A nanobody against a Parcubacteria phosphate propanoyltransferase

The target was a phosphate propanoyltransferase from the Parcubacteria group, possibly a single domain of the protein. The site was made mostly of strands and loops, with a short helical stretch, and mixed hydrophobic side chains with acidic and basic ones.

Target sequence: MSKIIIEISARHAHLSKADFEAVFGKGAELTMLRRLSQPHSYAANEVVDLKTSKDELKNVRILGPLKDRTQVEISKTDSYYLGIPALTRESGNLDGTPGLTIIGPKGEVKIRSGVILAHRHIHASPADAKKYKVKRGQLVSVKFHGPRGVKFYNVLVRVDKKFSWRMQIDTDEANAAGIDEEHNVGEVIVA

Starting nanobody: EVQLVESGGGLVQAGGSLRLSCAASGFTFSIKDMYWYRQAPGKEREWVAAILPDGKARYADSVKGRFTISRDNSKNTVYLQMNSLKPEDTAVYYCNVYRGYLYSDGTNYWGQGTQVTVSS

In silico complex, binder last:
Amino acid sequence: MSKIIIEISARHAHLSKADFEAVFGKGAELTMLRRLSQPHSYAANEVVDLKTSKDELKNVRILGPLKDRTQVEISKTDSYYLGIPALTRESGNLDGTPGLTIIGPKGEVKIRSGVILAHRHIHASPADAKKYKVKRGQLVSVKFHGPRGVKFYNVLVRVDKKFSWRMQIDTDEANAAGIDEEHNVGEVIVA
Amino acid sequence: EVQLVESGGGLVQAGGSLRLSCAASGFTFSIKDMYWYRQAPGKEREWVAAILPDGKARYADSVKGRFTISRDNSKNTVYLQMNSLKPEDTAVYYCNVYRGYLYSDGTNYWGQGTQVTVSS
Repeated sequence: MSKIIIEISARHAHLSKADFEAVFGKGAELTMLRRLSQPHSYAANEVVDLKTSKDELKNVRILGPLKDRTQVEISKTDSYYLGIPALTRESGNLDGTPGLTIIGPKGEVKIRSGVILAHRHIHASPADAKKYKVKRGQLVSVKFHGPRGVKFYNVLVRVDKKFSWRMQIDTDEANAAGIDEEHNVGEVIVA
Repeated sequence: EVQLVESGGGLVQAGGSLRLSCAASGFTFSIKDMYWYRQAPGKEREWVAAILPDGKARYADSVKGRFTISRDNSKNTVYLQMNSLKPEDTAVYYCNVYRGYLYSDGTNYWGQGTQVTVSS
């Protein structure tokens, strides 16, 4: 029986260099607000607004470093608010997803695609994968106990040497299960 | 209320060692990542080390191999063992914990800091 800390991933954006410069100005660079449990990324001081024809979400956190392609991660609730048909996808699987307008202090850019509901997943190092007997690409279940407790099916295992052992879910998933920053330990079930 | 209290700073000659401690209270220590930062005069606060609940540690390149972060969950305490100290390690060292969702506008909590001074 393997335990895992479940992190709640609020809406955020990863920007390409081109899109970042379009909204912050040529030559701008991200600055670090804080480190994360996953060492390959950080929360940046910089934020953007996300705009559609229906509505706007303000002060959406950018994660650094910059990526090859802009990706925006929102909840299903956010998708209704913005009036766009967000699809559940793994990070990086962006073709056929909706777009929106990203607004920064120096400009805006309309992306044609890149808005997803992130597929709930576990980050594992190769050592974690061996220890907890999981494999890259495997779908596992994670059970959370409590008054609103759930068993999350279809939790995707991602493996990379840089990863720390954590599960990530969005705010809708957390609210459904009653998970918060003080009650966030799940049980991994490998079928 | 969240409280972080650093101790163990002082004056030490280059090549020497110090061990910092951070006593934590007001939150569930055993499930939180803990951090050390430092701030030298005239410079911005910079990250030094992190330790996860399971003991996995990470370090800034400038201290890797010389500093060791550790934790004792039974005592709600984080440690920073600093070896082979250099004058550029001179700074106020801060213990830190973040409370909130990933990427949200949660709260960073800081201790009052402990001064480390490395003389040549």

All structures and binding outcomes here were predicted, and none was measured. Residues are numbered sequentially along each chain, not by an antibody scheme. Every change was made in the nanobody, on the working design, meaning the best one up to that point.

The first mutant combined K32R in CDR1 with L102M in CDR3. K32 had only grazed target E181 and E182, while L102 lay against target E7, I8 and Q168 and paired its backbone with I8 and A10. The mutant underperformed in silico. R32 formed a salt bridge with E182, but M102 lost the A10 pairing, so a shifted loop may have outweighed the gain.

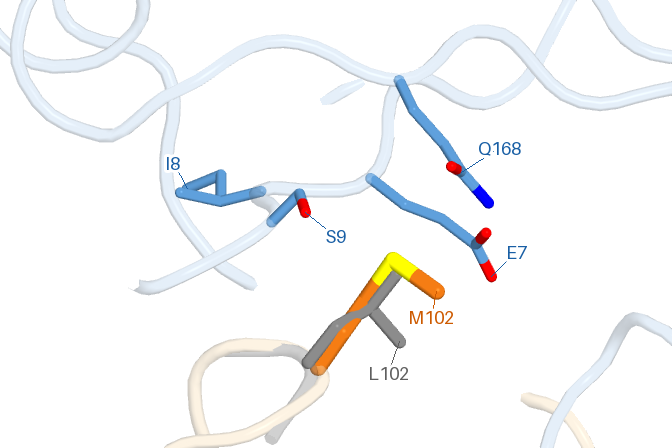
L102M beside target E7, I8, S9 and Q168, with the old side chain gray, the new one orange and target residues blue. In every panel, a dashed line is a polar contact in that particular model; the description keeps to bonds found in a majority of the models.

Y101L, Y103I and D105L altered CDR3. Y101 had touched target I8 and T171, Y103 had nestled among S9, H12, L36, R61 and L63, and D105 had formed a salt bridge with R61. Predicted affinity fell sharply. The T171, L36 and salt bridge contacts disappeared, suggesting that aliphatic side chains could not replace the rings' reach or the acid's charge.

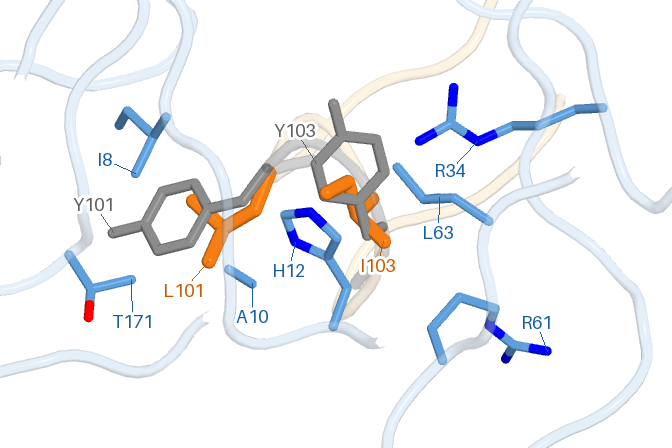
Y103I and Y101L with target I8, H12, R61, L63 and T171.

Next came Y35F in CDR1 and R58F in CDR2. Y35 had skimmed target R35, L36 and S37, and R58 had rested on P39 and hydrogen-bonded to S164. By the model, this mutant was more likely to bind, and it became the working design. F35 settled against target R35, F58 kept P39, and nanobody W47 and L52 gained target M32 and S37. Closer nonpolar packing probably helped, though neither change was tested alone.

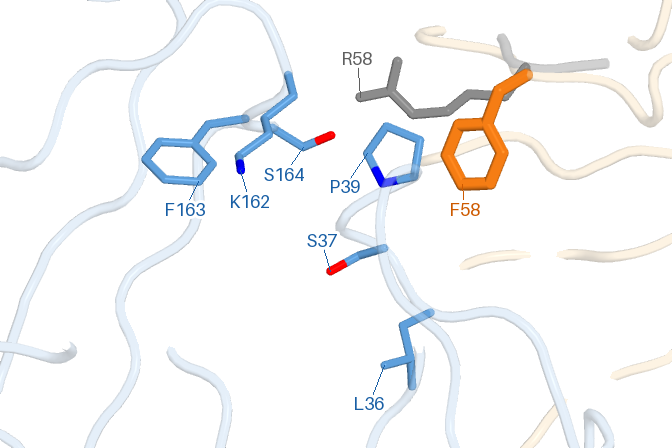
R58F with target S37, P39 and S164.

F58Y and Y101R replaced the rings touching target P39 and target I8 and T171, respectively. Expected affinity was about the same, and the working design stayed. Y58 added a hydrogen bond to S164, while R101 kept both of the tyrosine's partners, presumably through its long hydrocarbon stem.

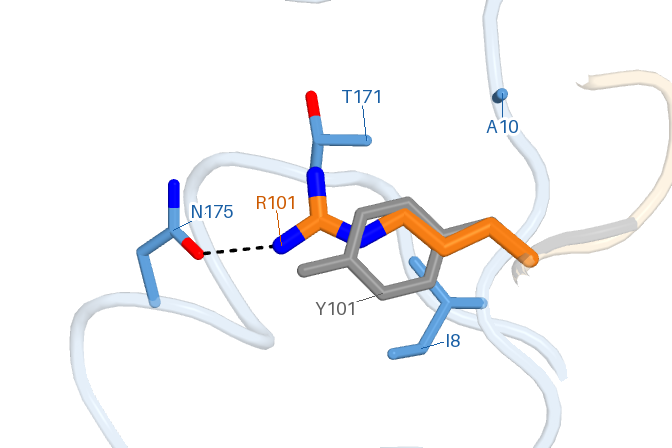
Y101R with target I8, A10, T171 and N175.

F58G removed the ring on target P39, and L102W enlarged the residue beside target E7, I8 and Q168. The model judged binding much less likely. G58 hardly reached P39, and W102 lay against A10 and T171 without the backbone pairing. Both lost packing and excess bulk were plausible causes.

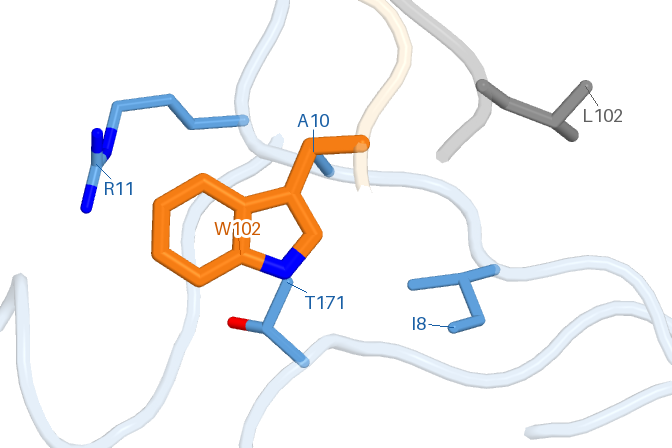
L102W with target I8, A10 and T171, the old binder laid onto the new pose.

F27R changed a CDR1 residue at the fringe of target E182, alongside L102Y at the leucine paired with target I8 and A10. This mutant underperformed badly in silico. R27 made no salt bridge, Y102 kept only glancing contacts, and nanobody T28 lost its hydrogen bonds to E182. As with tryptophan, a ring seemed too large for position 102.

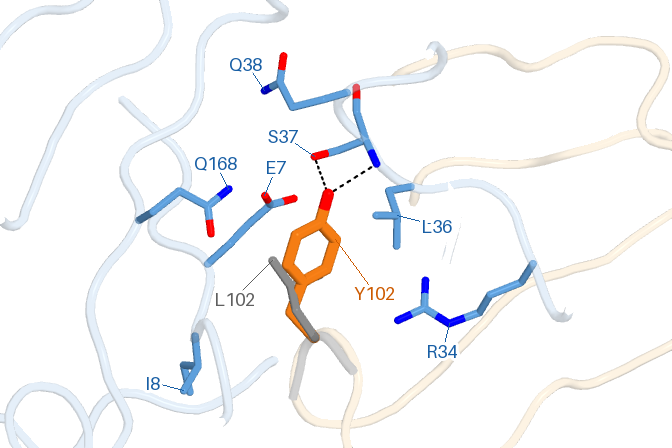
L102Y with target E7, I8, R34 and Q168.

K56I in CDR2 came with Y103H. K56 had hydrogen-bonded to the backbone of target F163, and Y103 had spanned the patch from target H12 to L36. The pair was expected to reduce affinity greatly. I56, with no side-chain donor, made no lasting contact. H103 hydrogen-bonded to S9 but missed L36, probably because its ring was shorter.

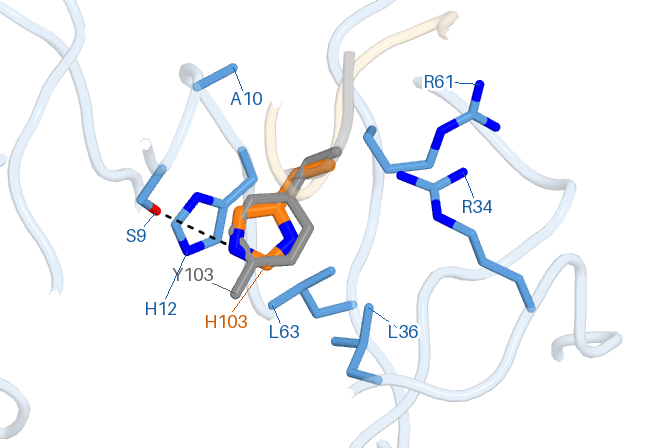
Y103H with target S9, H12, L36, R61 and L63.

F35Y, L52R and P53E changed residues that touched target R35, S37 and I5, respectively. Binding became less likely, by the model. R52 made new hydrogen bonds and E53 a salt bridge with target R166, but R52 also brought positive charge close to that arginine. Y35 loosened from R35 and nanobody K56 lost F163, so the polar gains apparently did not cover the costs.

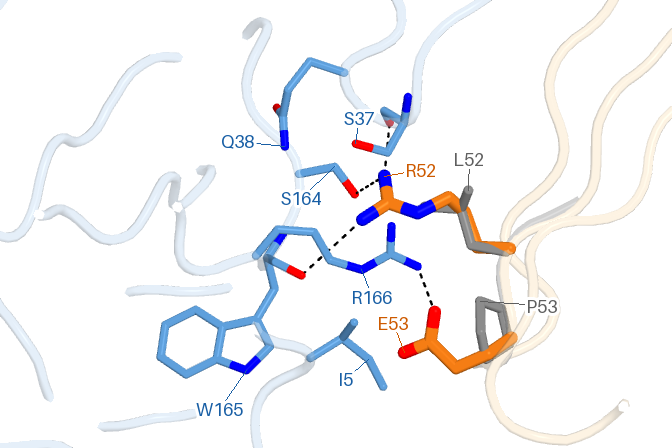
L52R and P53E with target I5, S37, S164, W165 and R166.

D33E lengthened the CDR1 acid that paired with target R166 near E7, and Y101W enlarged the ring on target I8 and T171. In silico, the mutant underperformed. E33 kept the same partners and W101 added A10, but nanobody L102 lost Q168 and W47 lost M32. The larger side chains may have displaced other contacts.

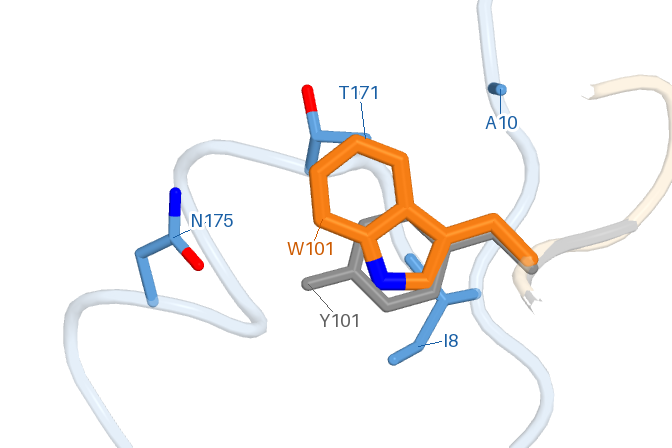
Y101W with target I8, A10 and T171.

I31V shortened a CDR1 residue resting on target E182, while Y101I replaced the ring against target I8 and T171. Expected affinity dropped. V31 made only faint contacts, perhaps for want of length. I101 added A10, but nanobody L102 again lost Q168, as it had with leucine or tryptophan at 101.

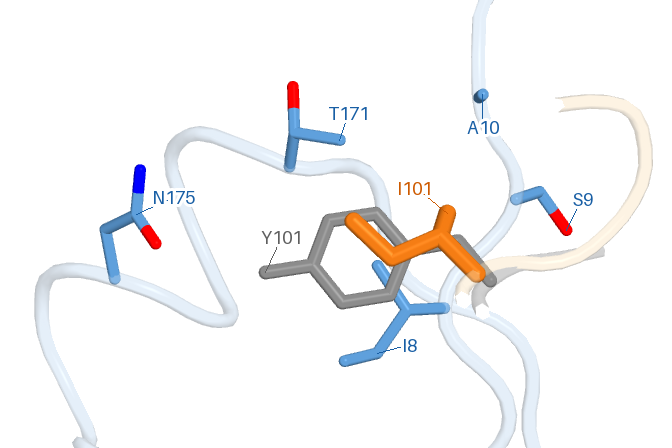
Y101I with target I8, A10 and T171.

K32Y, Y98W and R99Y were made together. K32 had hydrogen-bonded to the backbone of target E181, and in CDR3, Y98 had lain against target R34 while R99 formed salt bridges with E181 and E182. The mutant was far less likely to bind, by the model, which could not place it reliably on the target. That left no contacts to explain the result or single out a change.

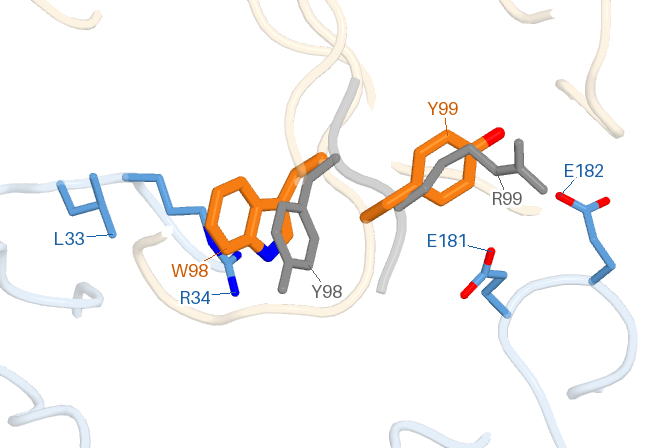
R99Y and Y98W with target R34, E181 and E182, the mutant laid onto the earlier design's pose.

F58Y, at the contact with target P39, was paired with Y98H, at the contact with target R34. The mutant underperformed the working design in silico. Both new residues added hydrogen bonds, to S164 and R34, but nanobody K56 lost F163 and L102 lost its A10 pairing. Since F58Y had been tolerated earlier, the smaller ring at 98 was the likelier cause.

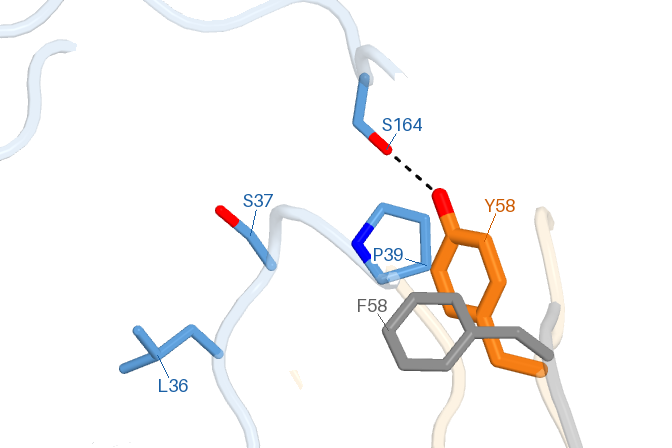
F58Y with target L36, S37, P39 and S164.

D33Y and Y98V replaced the acid paired with target R166 and the ring on target R34. A large loss of affinity was predicted. Y33 hydrogen-bonded to E7 and R166 and V98 still touched R34, but the salt bridge was gone, and contacts made by nanobody T28, L52 and K56 slipped. Neutral hydrogen bonds were probably a poor substitute for the charge pair.

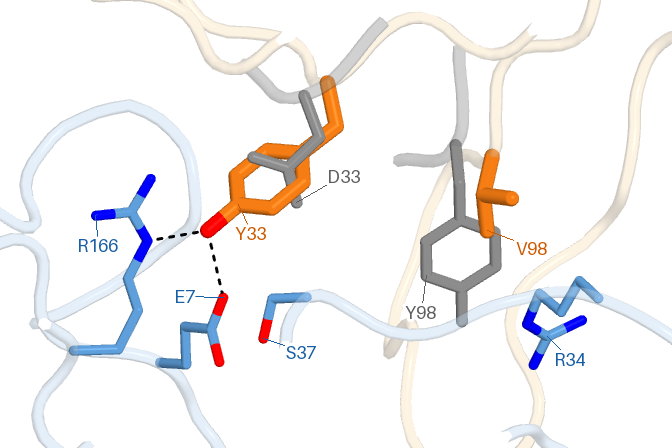
D33Y and Y98V with target E7, R34, S37 and R166.

Another mutant joined F58Y, over target P39, to N108D, at a CDR3 residue that only brushed target R34. It was about as likely to bind, by the model, and was not carried forward. Y58 reached S164 and D108 formed a salt bridge with R34. Such polar contacts may have done little more than replace interactions with water.

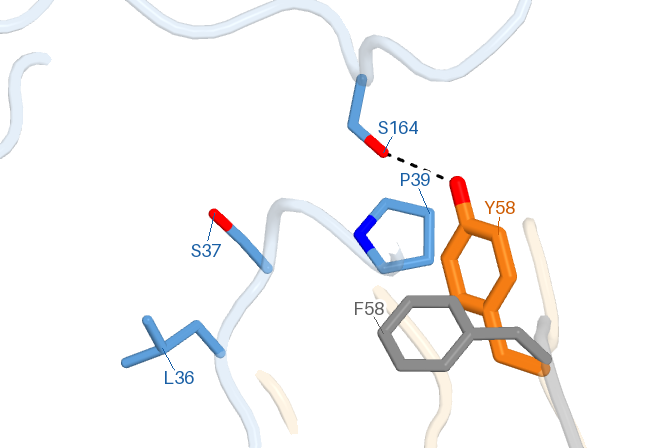
F58Y beside target S37, P39 and S164.

F58Y was also combined with Y103H, changing the rings on target P39 and on the patch around target H12 and L36. This was expected to reduce affinity. Y58 made its usual S164 bond, while H103 again gained a bond to S9 and lost L36. Every replacement at 103 had lost L36, which pointed to the tyrosine's reach as important.

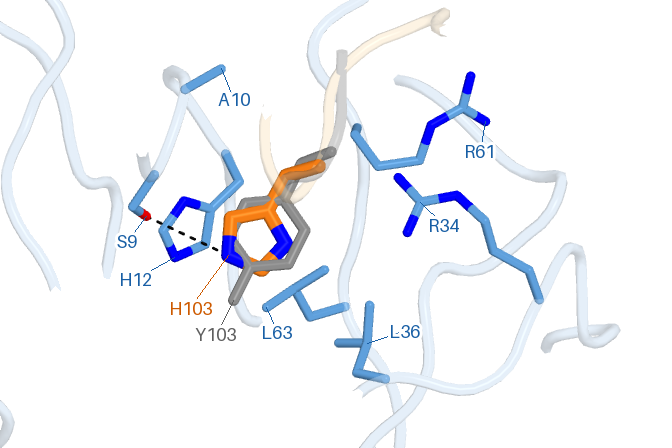
Y103H among target S9, H12, L36, R61 and L63.

F35L, F58V and Y98F altered the rings against target R35, P39 and R34, respectively. The mutant underperformed by a wide margin in silico. L35 nearly lost R35, although V58 and F98 kept their partners. Smaller side chains probably covered this stretch less well, but the contacts explained the size of the drop only partly.

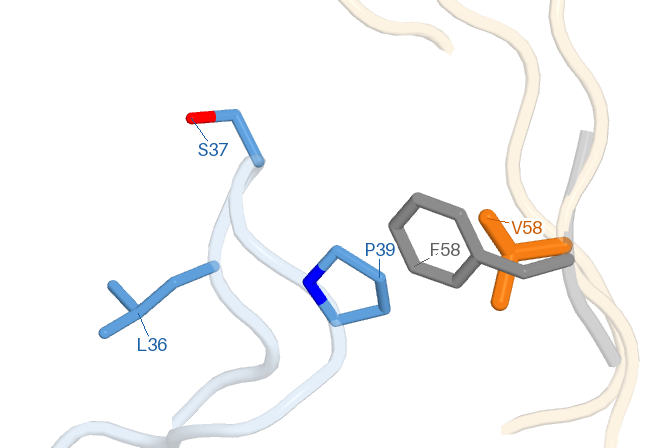
F58V with target L36, S37 and P39.

Y101R, L102N and N108S all lay in CDR3. Y101 had touched target I8 and T171, L102 had sat against E7, I8 and Q168, and N108 had grazed R34. The combination was expected to enhance affinity and became the working design. R101 added a hydrogen bond to target N175, and N102 kept the backbone pairing while hydrogen-bonding to E7 and R34. S108 stayed peripheral, and nanobody D105 lost its salt bridge. A compact polar residue plausibly suited the charged surroundings of 102, though no variant isolated it.

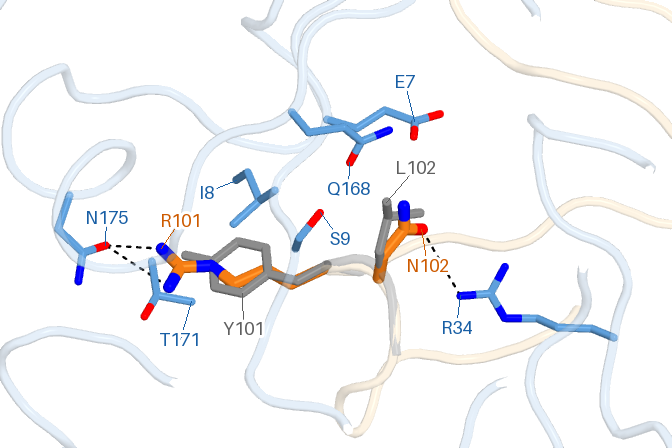
L102N and Y101R with target E7, I8, R34, T171 and N175.

R99Y and S104G were then made in CDR3. R99 had formed salt bridges with target E181 and E182, and S104 had scarcely touched target A10. This mutant outperformed the working design in silico and replaced it. Y99 lay against both glutamates and hydrogen-bonded to E182. Nanobody Y103 gained bonds to target S9 and R34, while N102 lost its backbone pairing and its R34 bond. Glycine may have let the loop resettle. R99Y had also been in the mutant that could not be placed, so its effect probably depended on the accompanying changes.

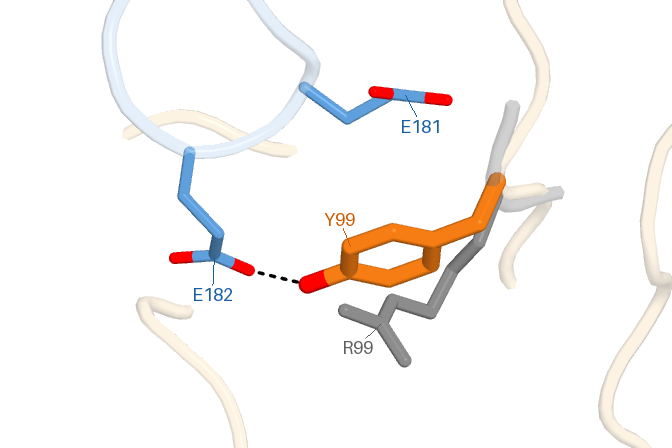
R99Y with target E181 and E182.

That mutant was the best overall, carrying Y35F, R58F, R99Y, Y101R, L102N, S104G and N108S. By the model it was far more likely to bind than the starting nanobody, and its interface was predicted with confidence.

Final nanobody: EVQLVESGGGLVQAGGSLRLSCAASGFTFSIKDMFWYRQAPGKEREWVAAILPDGKAFYADSVKGRFTISRDNSKNTVYLQMNSLKPEDTAVYYCNVYYGRNYGDGTSYWGQGTQVTVSS

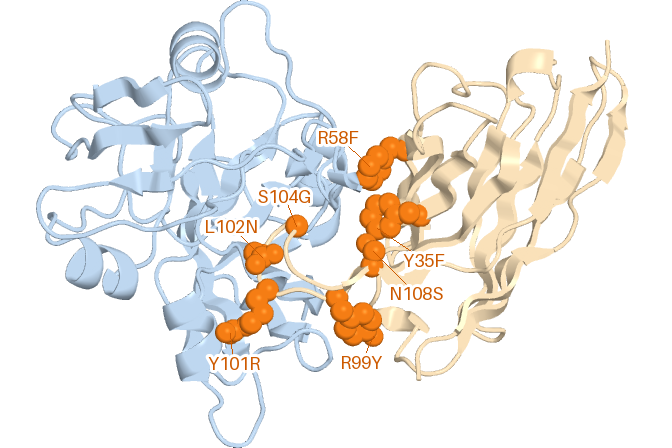
The final complex, with the target pale blue, the binder pale orange and side chains that differ from the start as orange spheres.

The predictions favored aromatic cover over the target's R34 to P39 stretch, with tyrosine at nanobody position 98, phenylalanine at 35, and phenylalanine or tyrosine at 58. They also favored Y103 reaching across target S9, H12, L36 and L63. Around these, the best design kept nanobody D33 and D105 paired with target R166 and R61, K56 bonded to the F163 backbone, and T28 and I31 against E182. In CDR3, the favored combination was a tyrosine at 99 over the two target glutamates, a long hydrogen-bond donor at 101, a compact polar residue at 102 and glycine at 104.

The changes to avoid, judging mostly from combined mutants, were bulky rings at 102, smaller side chains at 35, 58, 98 or 103, loss of the acid at 33, and positive charge beside target R166. Extra hydrogen bonds and salt bridges did not reliably raise predicted affinity, especially when existing contacts slipped elsewhere.